Scientist: The site on this bacterial DNA methyltransferase has an arginine near the end of a helix, with small residues on either side. The binder is an antibody Fv, numbered sequentially along each chain.

The target is: MDDARVKRVRAVVAAIPAGEVLSYGEVAGRAGLQSARLVGRILAESHGLPWHRVIRADGTPTPHLAAQQIALLRAEGVRLVKGRIAR

The starting design is: VH: QVQLQQSGAELMKPGASVKISCKATGYTFDIGAIEWVKQRPGHGLEWIGEIFPEFDFGHYNEKFKGKATFTADKSSNTAYMQLSSLTSEDSAVYYCARGPYKGFDPAAYWGQGTSVTVSS VL: DIKMTQSPSSMYASLGERVTITCKASQDINSWLNWFQQKPGKSPKTLIYRASNLMDGVPSRFSGSGSGQDYSLTISSLEYEDMGIYYCLQYLRAPPTFGSGTKLEIK

The predicted pose of the binder on its target:
Amino acid sequence: MDDARVKRVRAVVAAIPAGEVLSYGEVAGRAGLQSARLVGRILAESHGLPWHRVIRADGTPTPHLAAQQIALLRAEGVRLVKGRIAR
Amino acid sequence: QVQLQQSGAELMKPGASVKISCKATGYTFDIGAIEWVKQRPGHGLEWIGEIFPEFDFGHYNEKFKGKATFTADKSSNTAYMQLSSLTSEDSAVYYCARGPYKGFDPAAYWGQGTSVTVSS
Amino acid sequence: DIKMTQSPSSMYASLGERVTITCKASQDINSWLNWFQQKPGKSPKTLIYRASNLMDGVPSRFSGSGSGQDYSLTISSLEYEDMGIYYCLQYLRAPPTFGSGTKLEIK
Repeated sequence: MDDARVKRVRAVVAAIPAGEVLSYGEVAGRAGLQSARLVGRILAESHGLPWHRVIRADGTPTPHLAAQQIALLRAEGVRLVKGRIAR
Repeated sequence: QVQLQQSGAELMKPGASVKISCKATGYTFDIGAIEWVKQRPGHGLEWIGEIFPEFDFGHYNEKFKGKATFTADKSSNTAYMQLSSLTSEDSAVYYCARGPYKGFDPAAYWGQGTSVTVSS
Repeated sequence: DIKMTQSPSSMYASLGERVTITCKASQDINSWLNWFQQKPGKSPKTLIYRASNLMDGVPSRFSGSGSGQDYSLTISSLEYEDMGIYYCLQYLRAPPTFGSGTKLEIK
């Protein structure tokens, strides 16, 4: 995996402010990557990033971590409407 | 409030290198990026790239890889761009810019610009 | 790279007139677009971010709209101080790319 691409994704995600979210595809686009799946892999291998601020394109939480992600987002003032993260 | 103050105009010879500074006041460098933009007379605006000072890491437009190099000094709250191997094509006004306080949307605040003129 | 097609390239308008400037992206940019004003000899000033959000201190006569590939900047009633060049910028995908600009002059 290209080290520069990993660093770009990590920097983009780290820069998402509290109370804001980006989709995996939006992170990929800002980091100059074609693949939203690559973003997911990079986040899975990273520590200390605000991973909870990265959501799926349809506005739903990441599976397996949904309860934790929702709790963290709500603490930052992010609303959920019918199970979807409001932007 | 937030201000980006750039170094002064530069008159350069072909083949030289120049380093432009961008000092932030009213805001301390944090996790967000400082961006660099080129404007040639009559040619509009081009994004050169950005540096994330917290990570000391630059993201470059492919068109400017090898031409531009970004650094930052968090202790002086200053970002730098070096342009190497100058040609007449590098004569332009160069801006630094940054996003808004709560967002990472680019280019919310702009420096005053630094004119670089490369004589033949 | 995403191409931004801005129109018109220049225009004249009268004081008090409603002015509309457009940007079209070569693909859907999902409202990740800023608008800037640049007066002669000055640096750009950001007016609008994320297609429709007015920056603090920008007069309410400025507004942004649009979605997908098509975006507009509107000045509801032109004032003399609004003369300058207007640019859009997409930032959905790197590299961020600017429109070529619209020069607005008062006749």

How do they meet?

Colleague: Nothing here is made or tested in a laboratory; structures and outcomes are all predictions. I label binder residues VH or VL and leave the target's bare. The arginine is R30, reached by VH CDR-H3. VH also covers the helix from K7 to A15, while VL meets the acids E20 and E26 and the backbone around G29. Each mutant is compared with the parent, the best design so far.

Scientist: What about VH F104->Y with VL R93->G? The phenylalanine rests against I16, P17, L22 and R30 and hydrogen-bonds to R30 through its backbone. VL R93 touches G29 and bonds to the L33 backbone.

Colleague: The mutant scores far below the parent and has no reliable docked arrangement. A hydroxyl may suit that greasy patch poorly, and glycine removes a bonding side chain, but I can't separate the two.

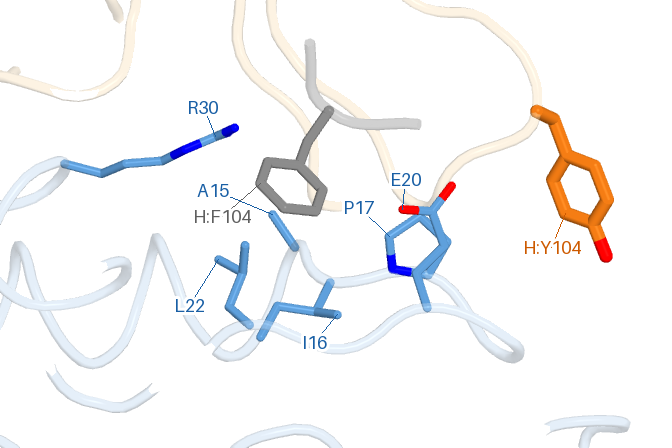
VH F104->Y laid onto the parent's pose near I16, P17, L22 and R30, with the old side chain gray, the new one orange and target residues blue. The close-ups each come from a single predicted structure, whose polar contacts are dashed; the text goes by what most predictions agree on, which may be fewer bonds.

Scientist: And VH G103->R with VL L92->W? The glycine only grazes P17 and E20, and the leucine brushes E26, G29 and R30.

Colleague: The pair is predicted to bind more weakly. VL W92 leans on E26, but VH R103 forms no salt bridge with E20. VH F104 gains contact with A15 and a backbone bond to E20, while VH I31 loses A14 and A15. The added bulk may shift the binder.

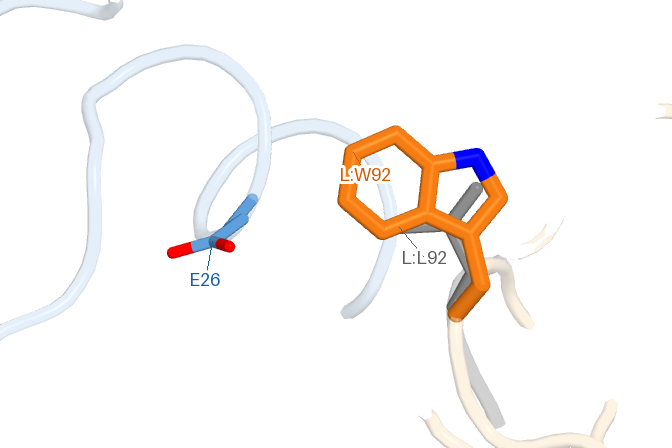
VL L92->W beside E26.

Scientist: Take VL R93->Y alone, replacing the arginine that meets G29 and L33.

Colleague: It is predicted to destabilize the complex greatly, and its placement becomes uncertain. Arginine's flexible reach to a backbone carbonyl is probably hard for a rigid ring to copy.

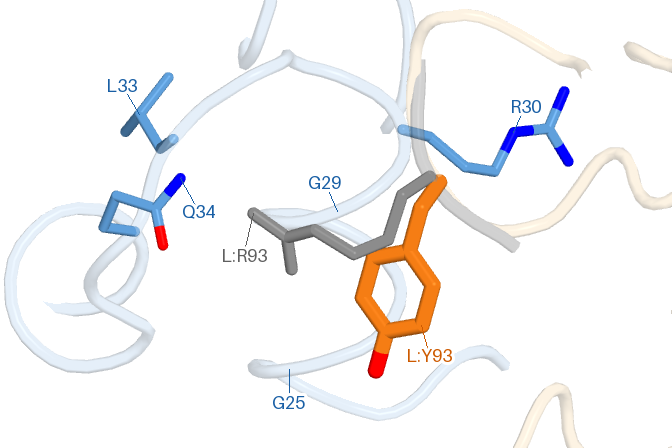
VL R93->Y near G29, R30, L33 and Q34.

Scientist: VH F57 lies against K7 and R8. What does VH F57->Q do?

Colleague: That mutant scores far below the parent. Glutamine still touches both residues, though VH F104 loses its packing against R30. The local contacts don't explain so large a drop.

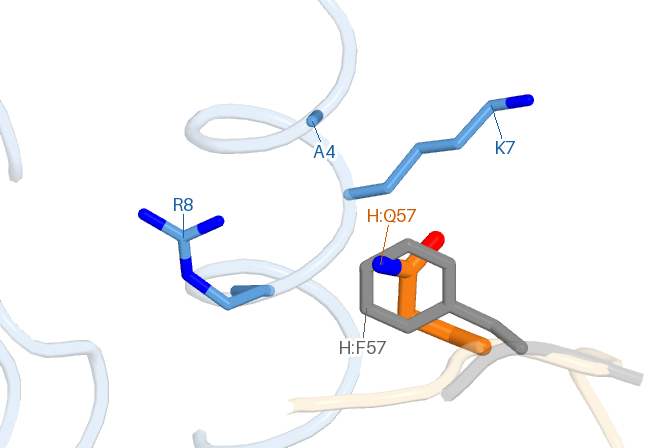
VH F57->Q with A4, K7 and R8.

Scientist: VL A94 makes a backbone-to-backbone hydrogen bond with G29. How does VL A94->T fare?

Colleague: It is predicted to bind much more weakly, despite keeping that bond and adding one to the R30 backbone. A branched side chain may be awkward where the main chains come so close.

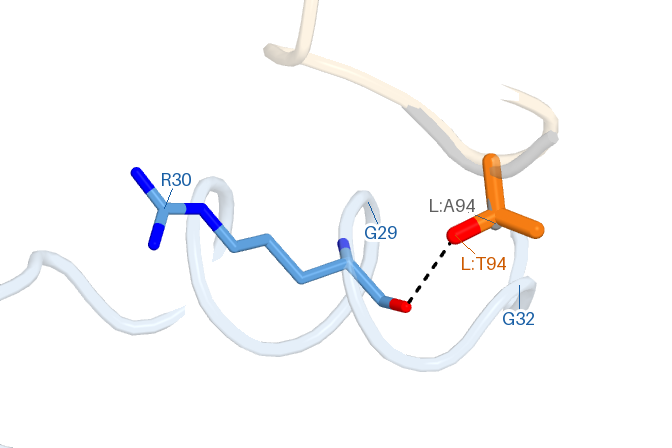
VL A94->T beside G29, R30 and G32.

Scientist: What of VL R50->Q, at the salt bridge with E20?

Colleague: A large destabilization is predicted, with no dependable binding mode. Glutamine can hydrogen-bond, but it is shorter and neutral, so it probably cannot replace the charge pairing.

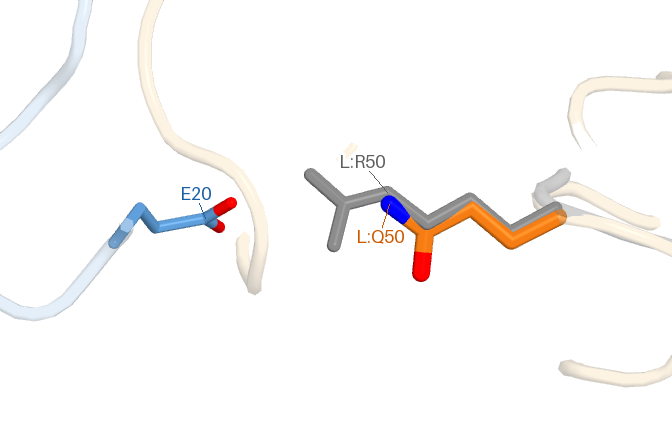
VL R50->Q laid onto the parent's pose near E20.

Scientist: Consider VH F104->W with VL W32->Y. VH F104 occupies the patch between I16 and R30, and VL W32 touches L22 and E26, hydrogen-bonding to the latter.

Colleague: Together they score below the parent. VH W104 retains L22 and R30 but loses I16, P17 and the backbone bond. VL Y32 keeps its E26 contacts but misses L22. Either loss of nonpolar contact could be responsible.

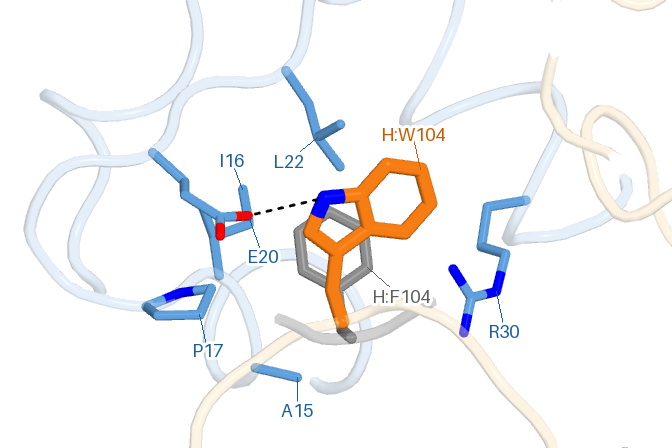
VH F104->W among I16, P17, L22 and R30.

Scientist: And VL R50->V, again opposite E20?

Colleague: Much weaker binding is predicted, and the docking is unresolved. Valine offers the acid neither charge nor a hydrogen bond. Along with the glutamine result, that suggests a long, positive side chain matters here.

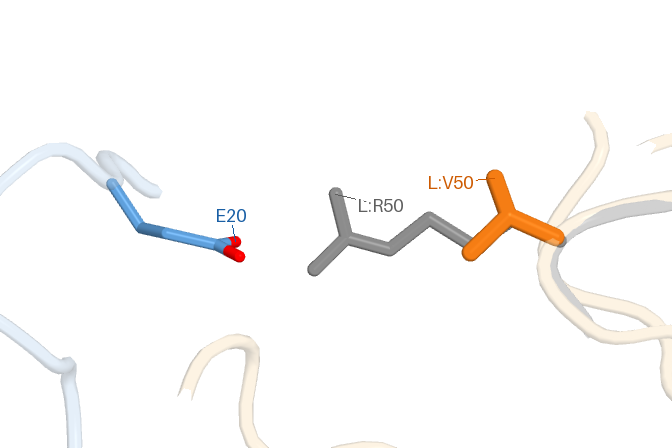
VL R50->V laid onto the parent's pose near E20.

Scientist: What happens with VL N30->L and VL Y91->E? The asparagine hydrogen-bonds to E26, and the tyrosine just skims R30.

Colleague: The mutant falls far below the parent in score, with no trustworthy placement. Leucine cannot donate that bond, and the new glutamate might be repelled by the site's acids. Either could contribute.

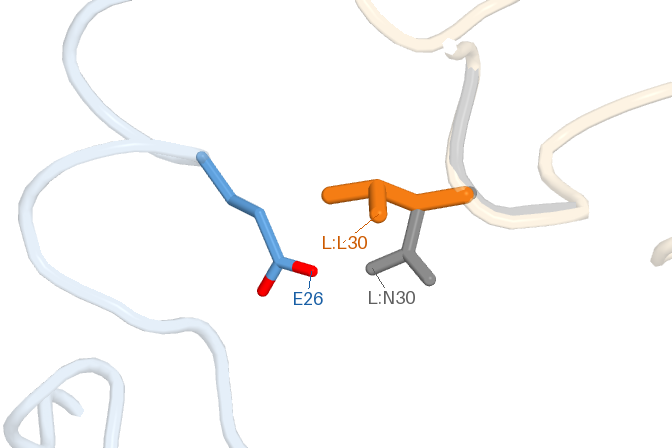
VL N30->L laid onto the parent's pose near E26.

Scientist: Suppose VH F104->P accompanies VL R93->Y, altering the contacts around L22 and R30 and those at G29 and L33.

Colleague: This is predicted to destabilize the complex severely, leaving no clear pose. Proline lacks a backbone NH and constrains the loop, but the tyrosine alone already gives such a result, so we learn little about proline.

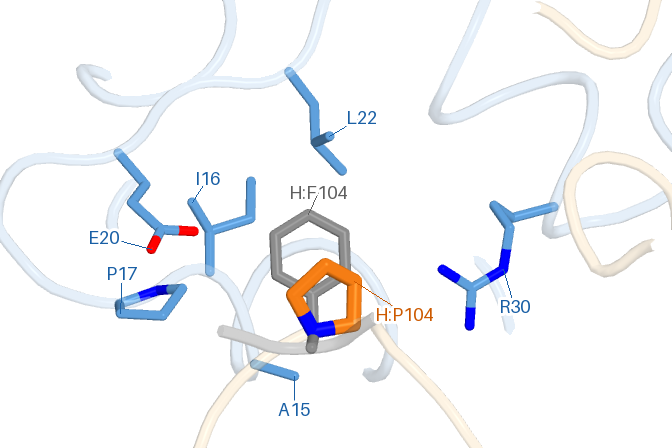
VH F104->P near I16, P17, L22 and R30.

Scientist: How about VH F104->I alone, where the ring meets I16, P17, L22 and R30?

Colleague: It is predicted to bind more tightly and becomes the parent. Isoleucine keeps I16, P17, L22 and the backbone bond to R30, trading packing against R30 for contact with E20. A compact aliphatic group may fit this patch better. The VL R50 salt bridge drops out of this model, so that bridge may not always form.

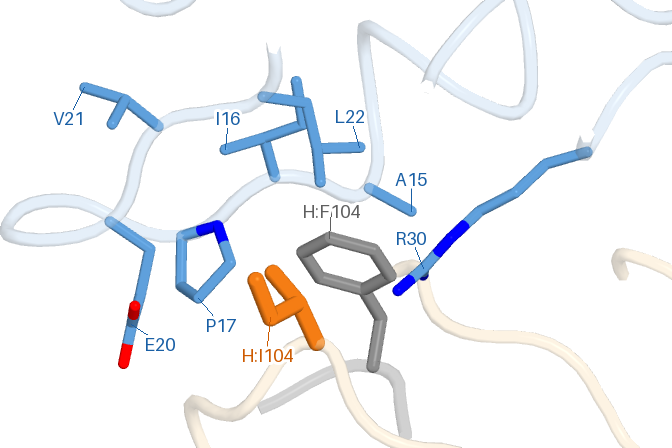
VH F104->I among I16, P17, E20, L22 and R30.

Scientist: On that parent, what about VH F57->L with VL A94->I? The old residues touch K7 and R8, and the G29 backbone, respectively.

Colleague: The combination scores far below it. Those contacts persist, and VL I94 adds one with R30. Isoleucine branches close to the backbone, as threonine does, so crowding is plausible, but the leucine may share responsibility.

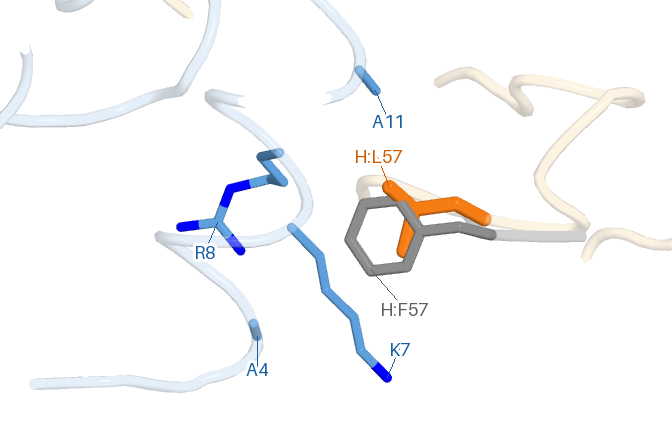
VH F57->L with A4, K7, R8 and A11.

Scientist: And VH F57->L with VH F52->A, changing the rings against K7 and R8 and against A11?

Colleague: The prediction is much weaker binding, with no settled orientation. Shrinking both may leave too little surface against the helix, though neither change is isolated.

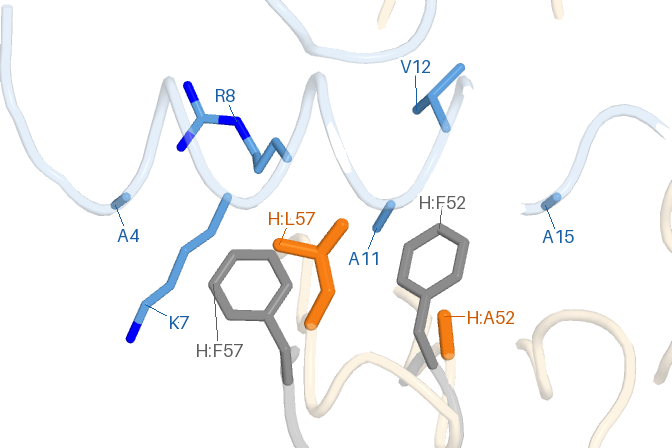
VH F57->L and VH F52->A laid onto the parent's pose near K7, R8, A11, V12 and A15.

Scientist: VH G58 has no lasting contact with the target. What does VH G58->A do?

Colleague: It is predicted to destabilize the complex greatly. The alanine makes no steady contact either, but VH H59 loses A31 and VH I104 loses E20. Glycine allows backbone angles that alanine disfavors, so CDR-H2 may need it for its shape.

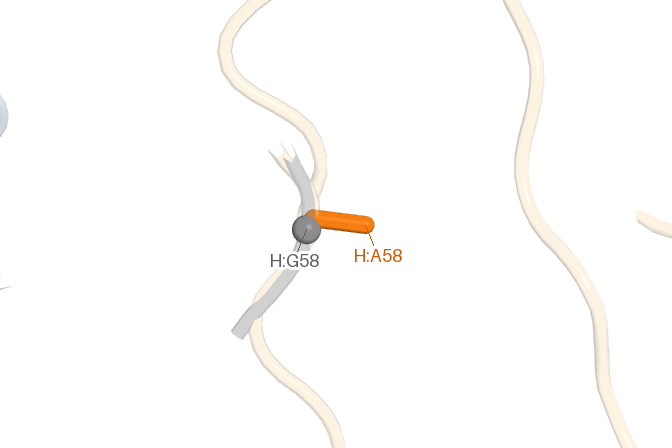
VH G58->A, with no target residue close enough to draw.

Scientist: What about VH F52->I, at the ring over A11?

Colleague: This one scores far below the parent. Isoleucine still touches A11, and the model gains the VL N30 bond to E26 and the VL R50 bridge to E20, but VH I31 loses A14. A broad ring probably covers this alanine-rich face better.

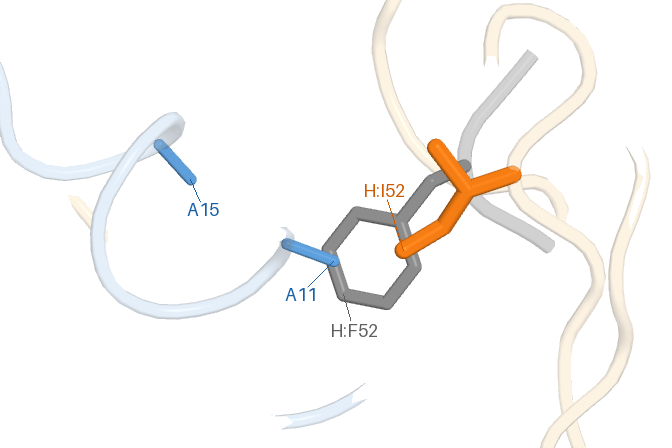
VH F52->I beside A11 and A15.

Scientist: Take VH F57->A with VH P100->K. The phenylalanine contacts K7 and R8, while the proline has no steady partner on the target.

Colleague: The mutant is predicted to bind more tightly and becomes the parent. VH A57 touches only K7, and VH K100 has no steady contact. VH F52 gains V12, VH F55 gains R10, and VH H59 bonds to the R30 backbone, while VH I104 loses P17. CDR-H2 may settle closer, or CDR-H3 may benefit from losing proline; this pair alone can't say which.

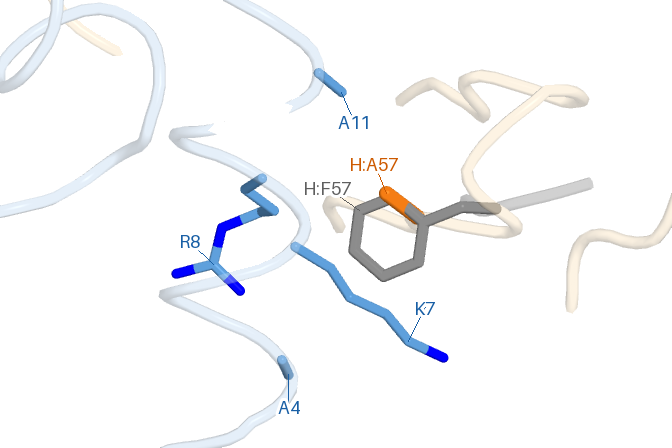
VH F57->A with A4, K7, R8 and A11.

Scientist: What if VH A57->F restores the ring where alanine touches K7, with VH K100 kept?

Colleague: It scores about level with the parent, so alanine stays. The ring regains R8, but the new contacts with V12, R10 and the R30 backbone disappear. That points to VH P100->K as the likely source of the earlier gain, perhaps through loop shape, since direct contacts don't explain it.

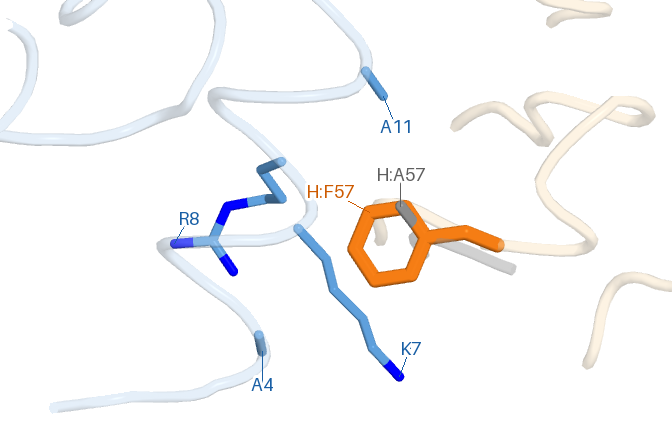
VH A57->F with A4, K7, R8 and A11.

Scientist: VH F55 spans R10, A11 and A14. How does VH F55->A fare?

Colleague: It is predicted to bind more weakly. Alanine reaches only A11, and the VL N30 bond to E26 is also lost. The ring probably supplies coverage across a helical turn that a methyl group cannot.

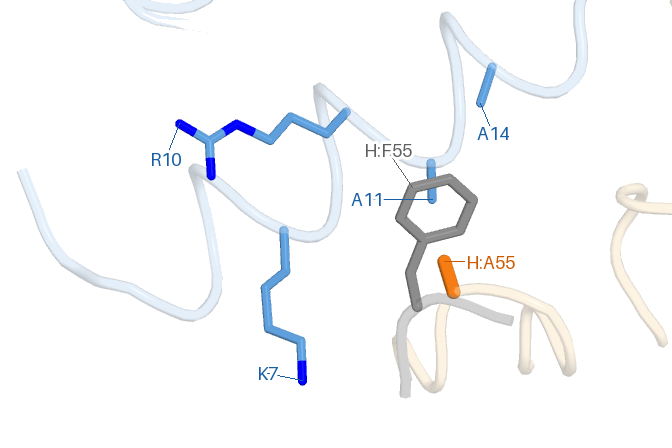
VH F55->A near K7, R10, A11 and A14.

Scientist: Which design comes out best overall?

Colleague: The one carrying VH F57->A, VH P100->K and VH F104->I. It scores far above the start, with a confidently predicted interface that includes the VL R50 salt bridge.

Its sequence is: VH: QVQLQQSGAELMKPGASVKISCKATGYTFDIGAIEWVKQRPGHGLEWIGEIFPEFDAGHYNEKFKGKATFTADKSSNTAYMQLSSLTSEDSAVYYCARGKYKGIDPAAYWGQGTSVTVSS VL: DIKMTQSPSSMYASLGERVTITCKASQDINSWLNWFQQKPGKSPKTLIYRASNLMDGVPSRFSGSGSGQDYSLTISSLEYEDMGIYYCLQYLRAPPTFGSGTKLEIK

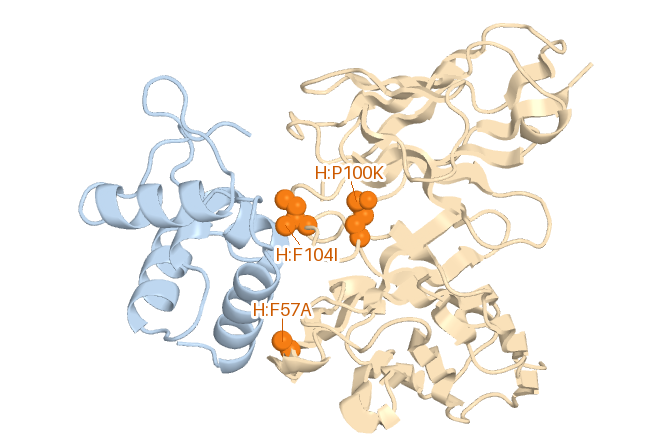
The whole final complex, target pale blue and binder pale orange, with side chains that differ from the start as orange spheres.

Scientist: So what does this target want from a binder?

Colleague: The predictions favor aromatic rings at VH 52 and 55 over the helix around A11, and isoleucine at VH 104, meeting I16 and L22 while its backbone bonds to R30. They favor glycine at VH 58 and apparently lysine over proline at VH 100, though neither steadily touches the target. With that lysine, VH 57 accepts alanine or phenylalanine.

In VL, they favor arginine at 50 facing E20, arginine at 93 by G29, and a small alanine at 94 for the backbone bond to G29. The hydrogen-bond donors VL N30 and VL W32 look worth keeping opposite E26, though they change only in paired mutants. The predictions argue against neutralizing VL 50, branching at VL 94, tyrosine at VL 93, glutamine at VH 57, and shrinking VH F52 or VH F55. An extra contact alone is no assurance of tighter predicted binding.